# Substitutions in a minibinder against a bacterial restriction endonuclease

The target is a bacterial restriction endonuclease, or possibly one domain of it: MNEDRYERTIDELEIRACKWWPKEVRDEALEISVLQVLLDTQERFISILKLADRHNVSSIFDLIDAAKFPYPLFLKHLVVLADFGSEPLQRVNKDADELFPNKTLSFDIGKGVIEYKFEYLPIKGVLNNKRMKIDTVENLSAEMSDKNLCKDIIMLLLYGAFSVNVRTRSVLYKCIFSDYLGDDAKIEEFVRQNYIRVSRIISGKTASDLGNVAQQYVVKYLAYTLGENYCVKSNGVIPGVTQNDGNTLTNFDVVVDRINDVGRHKKYVAVEVTFQETSNSTIERKGGQARDRFEKITSSRNYIAYIIDGAGNFSRRSAIRTLCDNSHCTVAFTKEEFGILVEFIKERIG

The starting binder is: SSDDIEKLRKLIKLLQRLGITEEMIDDLKDFLRDHMSDSDVDAFESFLSSGSSSSDAVDSEVDNIFGDASSDVLEELIRRLRVHVAELKSQ

In silico complex, binder last:
Amino acid sequence: MNEDRYERTIDELEIRACKWWPKEVRDEALEISVLQVLLDTQERFISILKLADRHNVSSIFDLIDAAKFPYPLFLKHLVVLADFGSEPLQRVNKDADELFPNKTLSFDIGKGVIEYKFEYLPIKGVLNNKRMKIDTVENLSAEMSDKNLCKDIIMLLLYGAFSVNVRTRSVLYKCIFSDYLGDDAKIEEFVRQNYIRVSRIISGKTASDLGNVAQQYVVKYLAYTLGENYCVKSNGVIPGVTQNDGNTLTNFDVVVDRINDVGRHKKYVAVEVTFQETSNSTIERKGGQARDRFEKITSSRNYIAYIIDGAGNFSRRSAIRTLCDNSHCTVAFTKEEFGILVEFIKERIG
Amino acid sequence: SSDDIEKLRKLIKLLQRLGITEEMIDDLKDFLRDHMSDSDVDAFESFLSSGSSSSDAVDSEVDNIFGDASSDVLEELIRRLRVHVAELKSQ
């Protein structure tokens, strides 16, 4: 009775489980929700841009104030449109003494040098989405008593590319947004088209659905780790594996196959993902399907694996046992455990 | 400049559609009294308060009142009008 490293007991899974959503998954779900707020507020943002005057540098803040537009929300729009987010901003924060002597951005947009003295930059510690208050929907709309950090970064994103300092210009080359201020044609061509693209990205993902974010996390991990010889599909099918009396191909959360395998013995691995922090009956539905799916997959000489995690799921031990008994591989939702799943995939279809 | 006059025309037309308030008119009057004759300021106030003008009427009145205004006056007036538009659109 040798234990296969891929066929786990409930106790083995529970010991290895993270039980609570990993930070990376939660952070991506929050980002999708934040992007939806940008789409919902784009017309108000665009209206401010059209009223603005590039050459009246401080006036943008009077417009934001008069529109009662939250400063973090305005900043988030600029960060997304400039593609100049928290990672490059933190590098700028670290190098600020060199990039901005005397805490001053000196720039020229065609009418002589203008100087803007930073009130808050550089900050001590990490300049990230949380510090800028652009990390959550709640923070985007929060009333702020001190707006100076947002104002400093807004000025950076509007004018940074026009710095008189050569090194500063090269670091801030994406910070060109003052070119768009007051220019209806440029705004329509660039800003609206970027938000059409953002809308298409969001419609391809279910906003704020942790389960869908987790599934995409698994797809990305497997695709990166397995490499170019494997195809990893979200919501995939396996040829010949059907339901509803043969009328419909069965949909699996993730399907993996080897791209170069062209023989009559081409093999697939289906991967089902279930993560529930609270105890509910969702895992029981997967458990009820498990035996039939296992039989059909095995008869077609394919494989099925389950990723099982979440503190609530582990209170449903009968359902987990059914999944374990009707699978070729079970793992928890951690990178260490995904490594075991990758080894399984390579051994069975590699 | 001709660019500033065109911006001013557009902003006045927009403010009339949005419904400029007495407080906004008072703000513009207080600024303009330091830079223009009382009769020109009063004419502008009356024009803004009328609330319904054709595009041609707006263009003519703006040109008549502000055609000789300095660039500094036009720029500050435009800035104040933009702030008022942003406020009205937020309502």

All structures and binding effects described here are computed predictions, not measurements.

## Binder helix 5 and the surface around target Leu51 and Leu63

Trial 1 makes three substitutions in the binder: Asp4Arg in helix 1, Asp40Lys in helix 3 and Arg82Ser in helix 5. The variant ranks better than the start and becomes the running best. The starting design cannot be placed reliably on the target, so there are no old contacts to compare. Ser82 now rests against target Leu51, while Arg4 and Lys40 find no consistent partner. Removing a long, charged arginine may let helix 5 approach this nonpolar spot, but none of the three changes is tested alone.

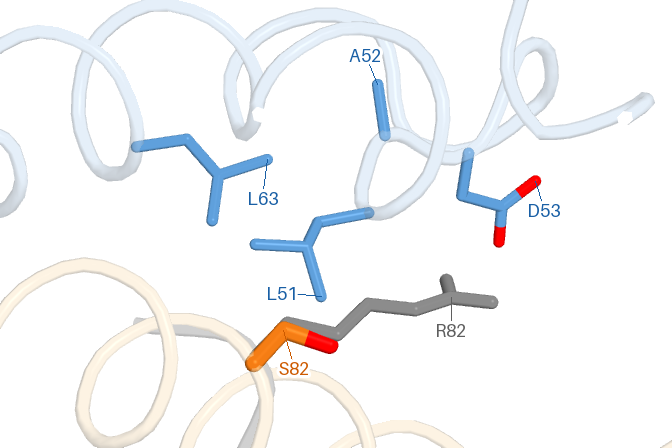
Arg82Ser beside target Leu51, Ala52, Asp53 and Leu63, with the old side chain in gray, the new one in orange and target residues in blue. Here and below, any dashes link polar atoms that lie close in one sampled model; only those that persist from model to model count as bonds in the text.

Trial 2 combines Lys7Arg in helix 1 with Val83Glu and Ala86Gln in helix 5. Predicted binding is greatly reduced, and the running best stands. Beforehand, Lys7 grazes target Leu51 and Ala52, Val83 grazes target Asp62, Leu63 and Ala66, and Ala86 packs against target Ala66 and Ala67. Afterward, the binder has no dependable placement. A glutamate at 83 could repel Asp62, and a glutamine at 86 would bring a polar amide against two methyl groups, so either could contribute to the loss.

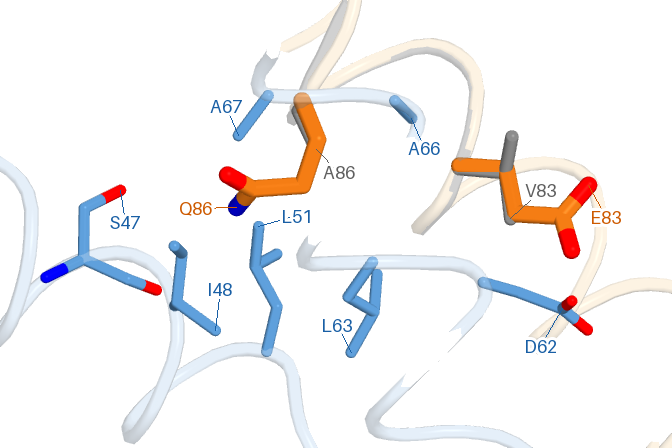
Ala86Gln and Val83Glu laid onto the earlier design's pose, near target Asp62, Leu63, Ala66 and Ala67.

Trial 3 introduces Asp3Glu in helix 1 and Ala86Val and Ser90Met in helix 5. Predicted binding is improved, and all three carry forward. Val86 keeps alanine's contacts with target Ala66 and Ala67 and also reaches Leu63. Where Ser90 lay against target Ala67, the longer Met90 lies against Arg44, Ser47 and Ile48. Position 3 has no lasting contact with either side chain. The added nonpolar bulk plausibly covers this largely hydrophobic patch more fully, though the credit cannot be divided.

Contacts also shift elsewhere. Binder Lys7 gains hydrogen bonds to the backbone of target Leu51 and Ala52, while binder Glu75 comes close to the similarly charged target Asp53. Binder Ser82 loses its packing against Leu51, and binder Lys89 loses a hydrogen bond to target Ser47.

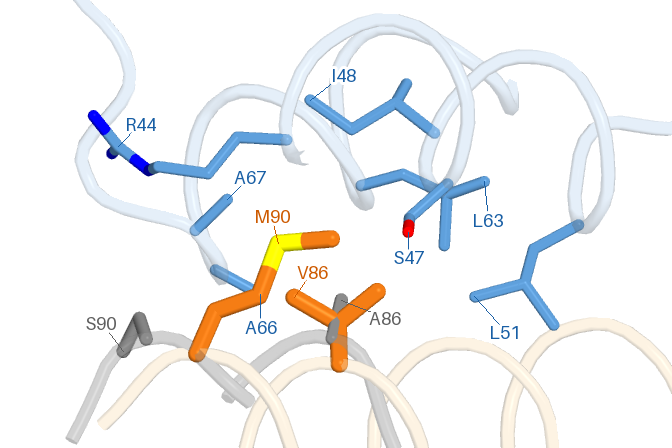
Ala86Val and Ser90Met among target Arg44, Ser47, Ile48, Leu63, Ala66 and Ala67.

## Binder helix 1 and the loop around target Asp53

Trial 4 makes a single substitution, Lys7Leu. The variant is predicted to bind far more tightly and becomes the running best. Lysine's hydrogen bonds to the target backbone give way to leucine packing against target Asp53. Binder Ser1 now hydrogen bonds to target Lys111, and binder Glu3 forms a salt bridge with target Arg54 and a hydrogen bond with His55. The close approach of binder Glu75 to Asp53 also disappears.

Lysine is costly to strip of water, and a shorter, nonpolar side chain may let helix 1 settle more comfortably along the loop. Much of the benefit may thus come from residues that are not themselves changed.

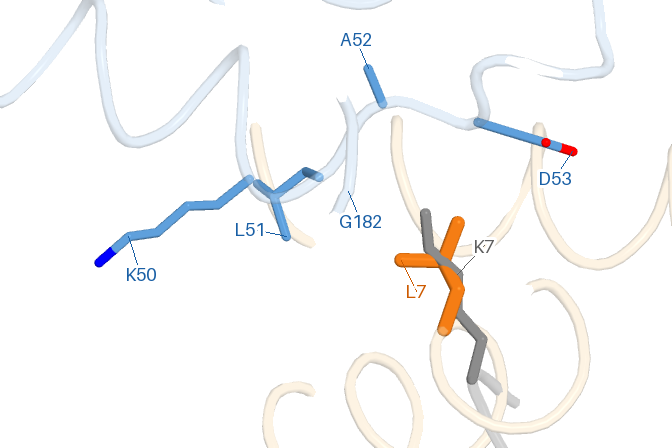
Lys7Leu beside target Lys50, Leu51, Ala52, Asp53 and Gly182.

Trial 5 brings in aromatic rings through Arg4Tyr and Lys10Tyr in helix 1 and Val86Trp in helix 5. It ranks far worse and is set aside. In the running best, Arg4 packs against target Asp53 and forms a salt bridge with it. Lys10 pairs with target Asp184 and hydrogen bonds to the backbone of target Lys50 and Gly182. The variant has no reliable bound arrangement. Tyrosine cannot replace either charge pair, and tryptophan may be too large for valine's place against target Leu63, Ala66 and Ala67.

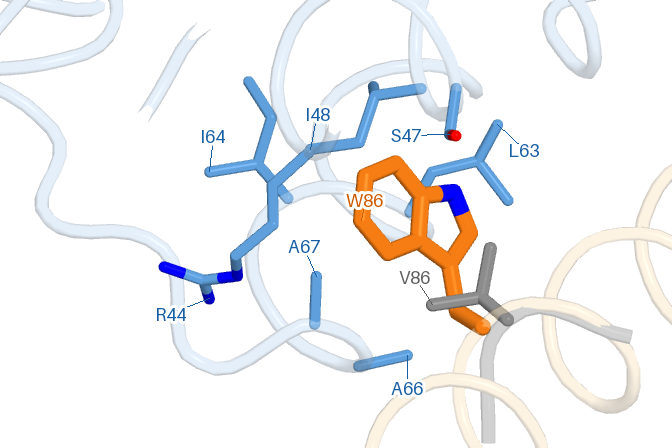
Val86Trp laid onto the earlier design's pose, near target Ile48, Leu63, Ala66 and Ala67.

## Along binder helix 5, from target Asn56 to Ser47

Trial 6 tests Arg79Tyr alone. Predicted binding is sharply reduced, so arginine stays. Arg79 lies against target Ser59 and forms a salt bridge with target Asp62. Tyrosine still reaches Asp62, packing against it and offering a hydrogen bond, but both the charge pairing and the Ser59 contact are gone. This suggests that a neutral hydrogen bond is a poor replacement for a positive charge beside this aspartate.

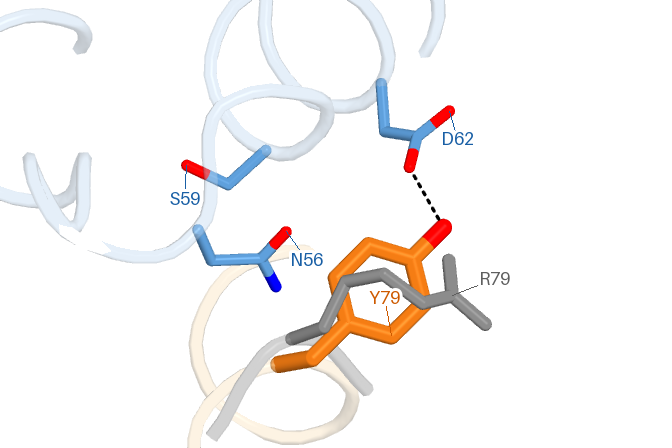
Arg79Tyr with target Asn56, Ser59 and Asp62.

In trial 7, Glu75Val, Val83Ile and Lys89Ile leave predicted binding essentially unchanged, and they are not kept. Position 75 still packs against target Asn56, and position 83 against target Asp62. Position 89 trades a glancing contact with target Ser47 for one with Leu51, and binder Met90 loses its contact with Ser47. The retained packing suggests that 75 and 83 tolerate these branched side chains, although small gains and losses could be cancelling.

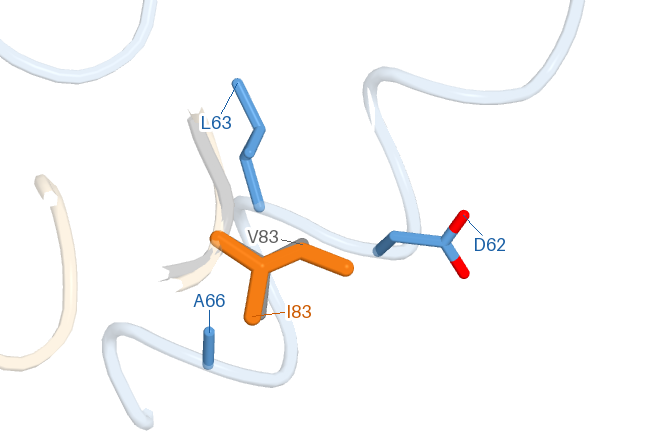
Val83Ile next to target Asp62, Leu63 and Ala66.

Trial 8 makes Glu75Ser, Lys89Asn and Met90Tyr. This variant is predicted to bind more weakly, leaving the running best in place. Where Glu75 packed against target Asn56, serine only brushes Asn56 and Asp53, and Asn89 loses lysine's light touch on target Ser47. Tyr90 hydrogen bonds to Ser47 and rests on target Ala67, giving up methionine's packing across Arg44, Ser47 and Ile48. Binder Arg4 also gains contact with target His55. The lost packing may outweigh these gains, but no one substitution can be blamed.

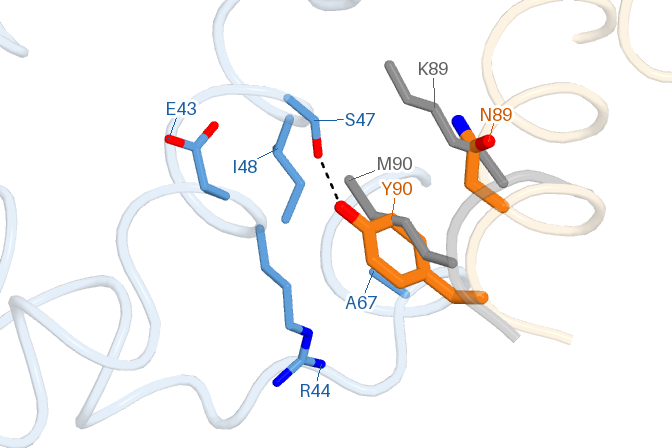
Met90Tyr and Lys89Asn near target Glu43, Arg44, Ser47, Ile48 and Ala67.

Trial 9 changes only Ser82Asn, and the design ranks far worse. Serine, which is retained, sits against target Leu63 in the running best. With asparagine, no convincing complex is predicted. Both residues are polar and uncharged, so size is the likelier explanation: helix 5 seems to pass too close to the target here to accommodate an amide. That reading also fits the uncertain placement of the starting design, which has arginine at 82.

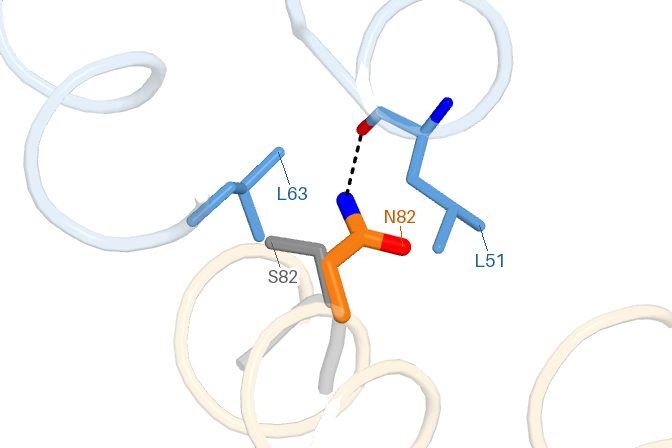
Ser82Asn with target Leu51 and Leu63.

## Binder helix 3 and the face formed by helices 1 and 5

Trial 10 makes Val41Ala in helix 3. It ranks about the same, and valine stays. Neither side chain makes sustained contact with the target, which is consistent with the lack of effect. The result says little about whether the substitution alters the binder's own stability.

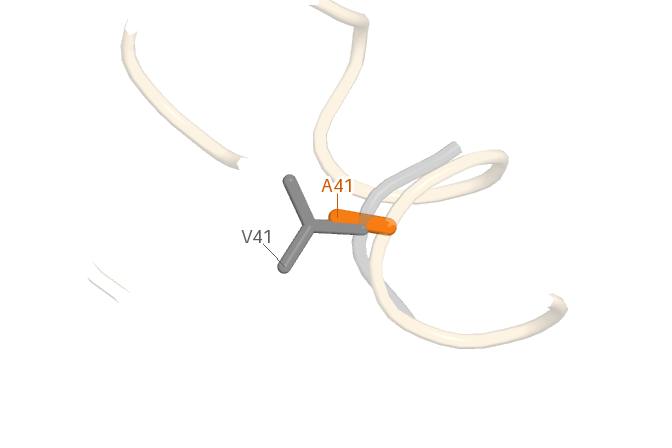
Val41Ala, with no target residue near enough to be drawn.

Trial 11 combines Ser1Asn at the binder's N-terminus with Leu7Ala and Ser82His. Predicted binding falls steeply, and none is kept. The original residues all touch the target, Ser1 at Lys111, Leu7 at Asp53 and Ser82 at Leu63, whereas the variant cannot be positioned with confidence. Alanine may be too short to supply leucine's packing, and histidine may crowd a site that already seems too tight for asparagine.

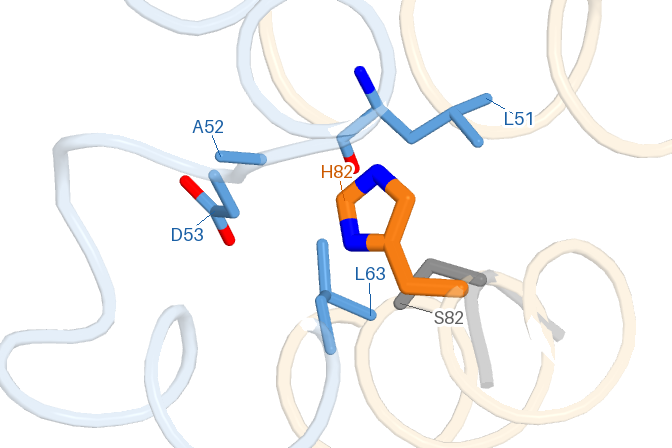
Ser82His laid onto the earlier design's pose, beside target Leu51, Ala52, Asp53 and Leu63.

With Arg4Asn, Leu7Arg and Ser82Leu, trial 12 ranks far worse, and the running best holds. Again no trustworthy pose emerges. Asparagine lacks the charge that pairs Arg4 with target Asp53, arginine puts a long, charged side chain back at 7, and leucine adds bulk where Ser82 meets target Leu63. Their effects cannot be separated, but every design with something larger than serine at 82 lacks a reliable placement, whether that residue is polar or not.

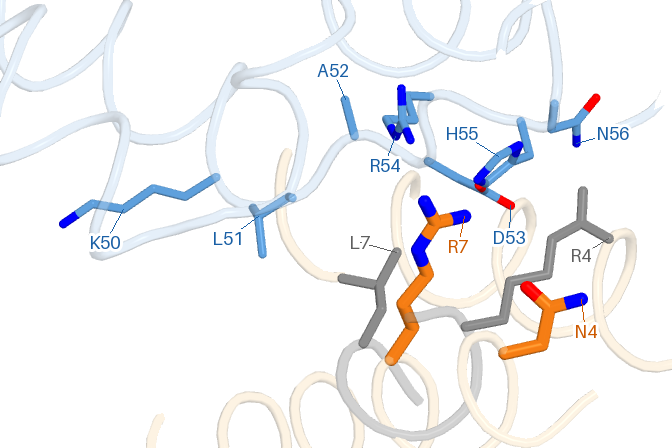
Leu7Arg and Arg4Asn laid onto the earlier design's pose, along target Lys50 through Asn56.

Trial 13 makes Ser49Arg in helix 3 and Ile78Thr and Lys89Ile in helix 5. The variant is predicted to bind more tightly, and all three substitutions are kept. Position 49 has no stable target contact before or after, and position 78 only skims target Asp53 in both designs. Ile89 keeps a light contact with target Ser47 and adds one with Leu51.

The clearest gain is at the unchanged binder Ser82, which now hydrogen bonds to the backbone of Leu51, perhaps because helix 5 shifts slightly. The substituted residues' own contacts do not explain the improvement, and Lys89Ile also appears in trial 7 without a net benefit.

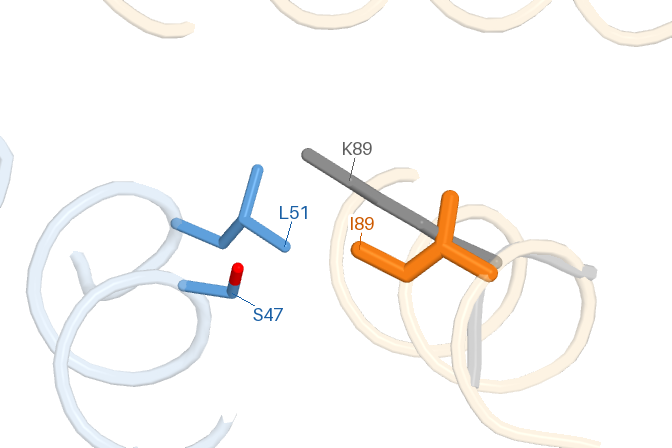
Lys89Ile beside target Ser47 and Leu51.

## The interface as a whole

The design from trial 13 is the overall best, ranking far better than the start and having a confidently predicted interface. It carries Asp3Glu, Asp4Arg, Lys7Leu, Asp40Lys, Ser49Arg, Ile78Thr, Arg82Ser, Ala86Val, Lys89Ile and Ser90Met.

Its sequence is: SSERIELLRKLIKLLQRLGITEEMIDDLKDFLRDHMSDSKVDAFESFLRSGSSSSDAVDSEVDNIFGDASSDVLEELTRRLSVHVVELIMQ

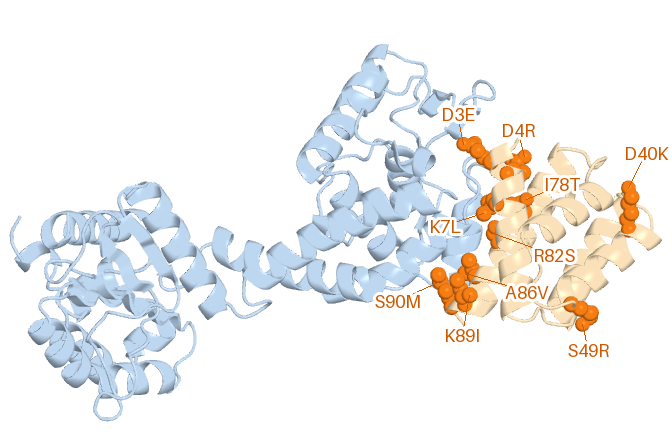
The whole final complex, with the target in pale blue, the binder in pale orange and side chains that differ from the start as orange spheres.

The predictions favor a binder that meets this target with helices 1 and 5. On helix 1, they favor a nonpolar leucine at 7 flanked by complementary charges: Glu3 for target Arg54, Arg4 for target Asp53 and Lys10 for target Asp184. On helix 5, they favor a positive arginine at 79 for target Asp62 and a small serine at 82 beside target Leu51 and Leu63. Moderately sized nonpolar side chains complete that face, with Val83 against target Asp62, Val85 against Leu51, Val86 against Leu63, Ala66 and Ala67, and Met90 against Arg44 and Ala67.

The evidence is firmest at 7, 79 and 82, where single substitutions argue against keeping lysine at 7, removing the charge at 79 or enlarging 82. More tentatively, since these changes come in groups, the predictions disfavor losing the positive charges at 4 and 10, placing an acid at 83, putting a polar or very bulky residue at 86, and replacing Met90 with tyrosine.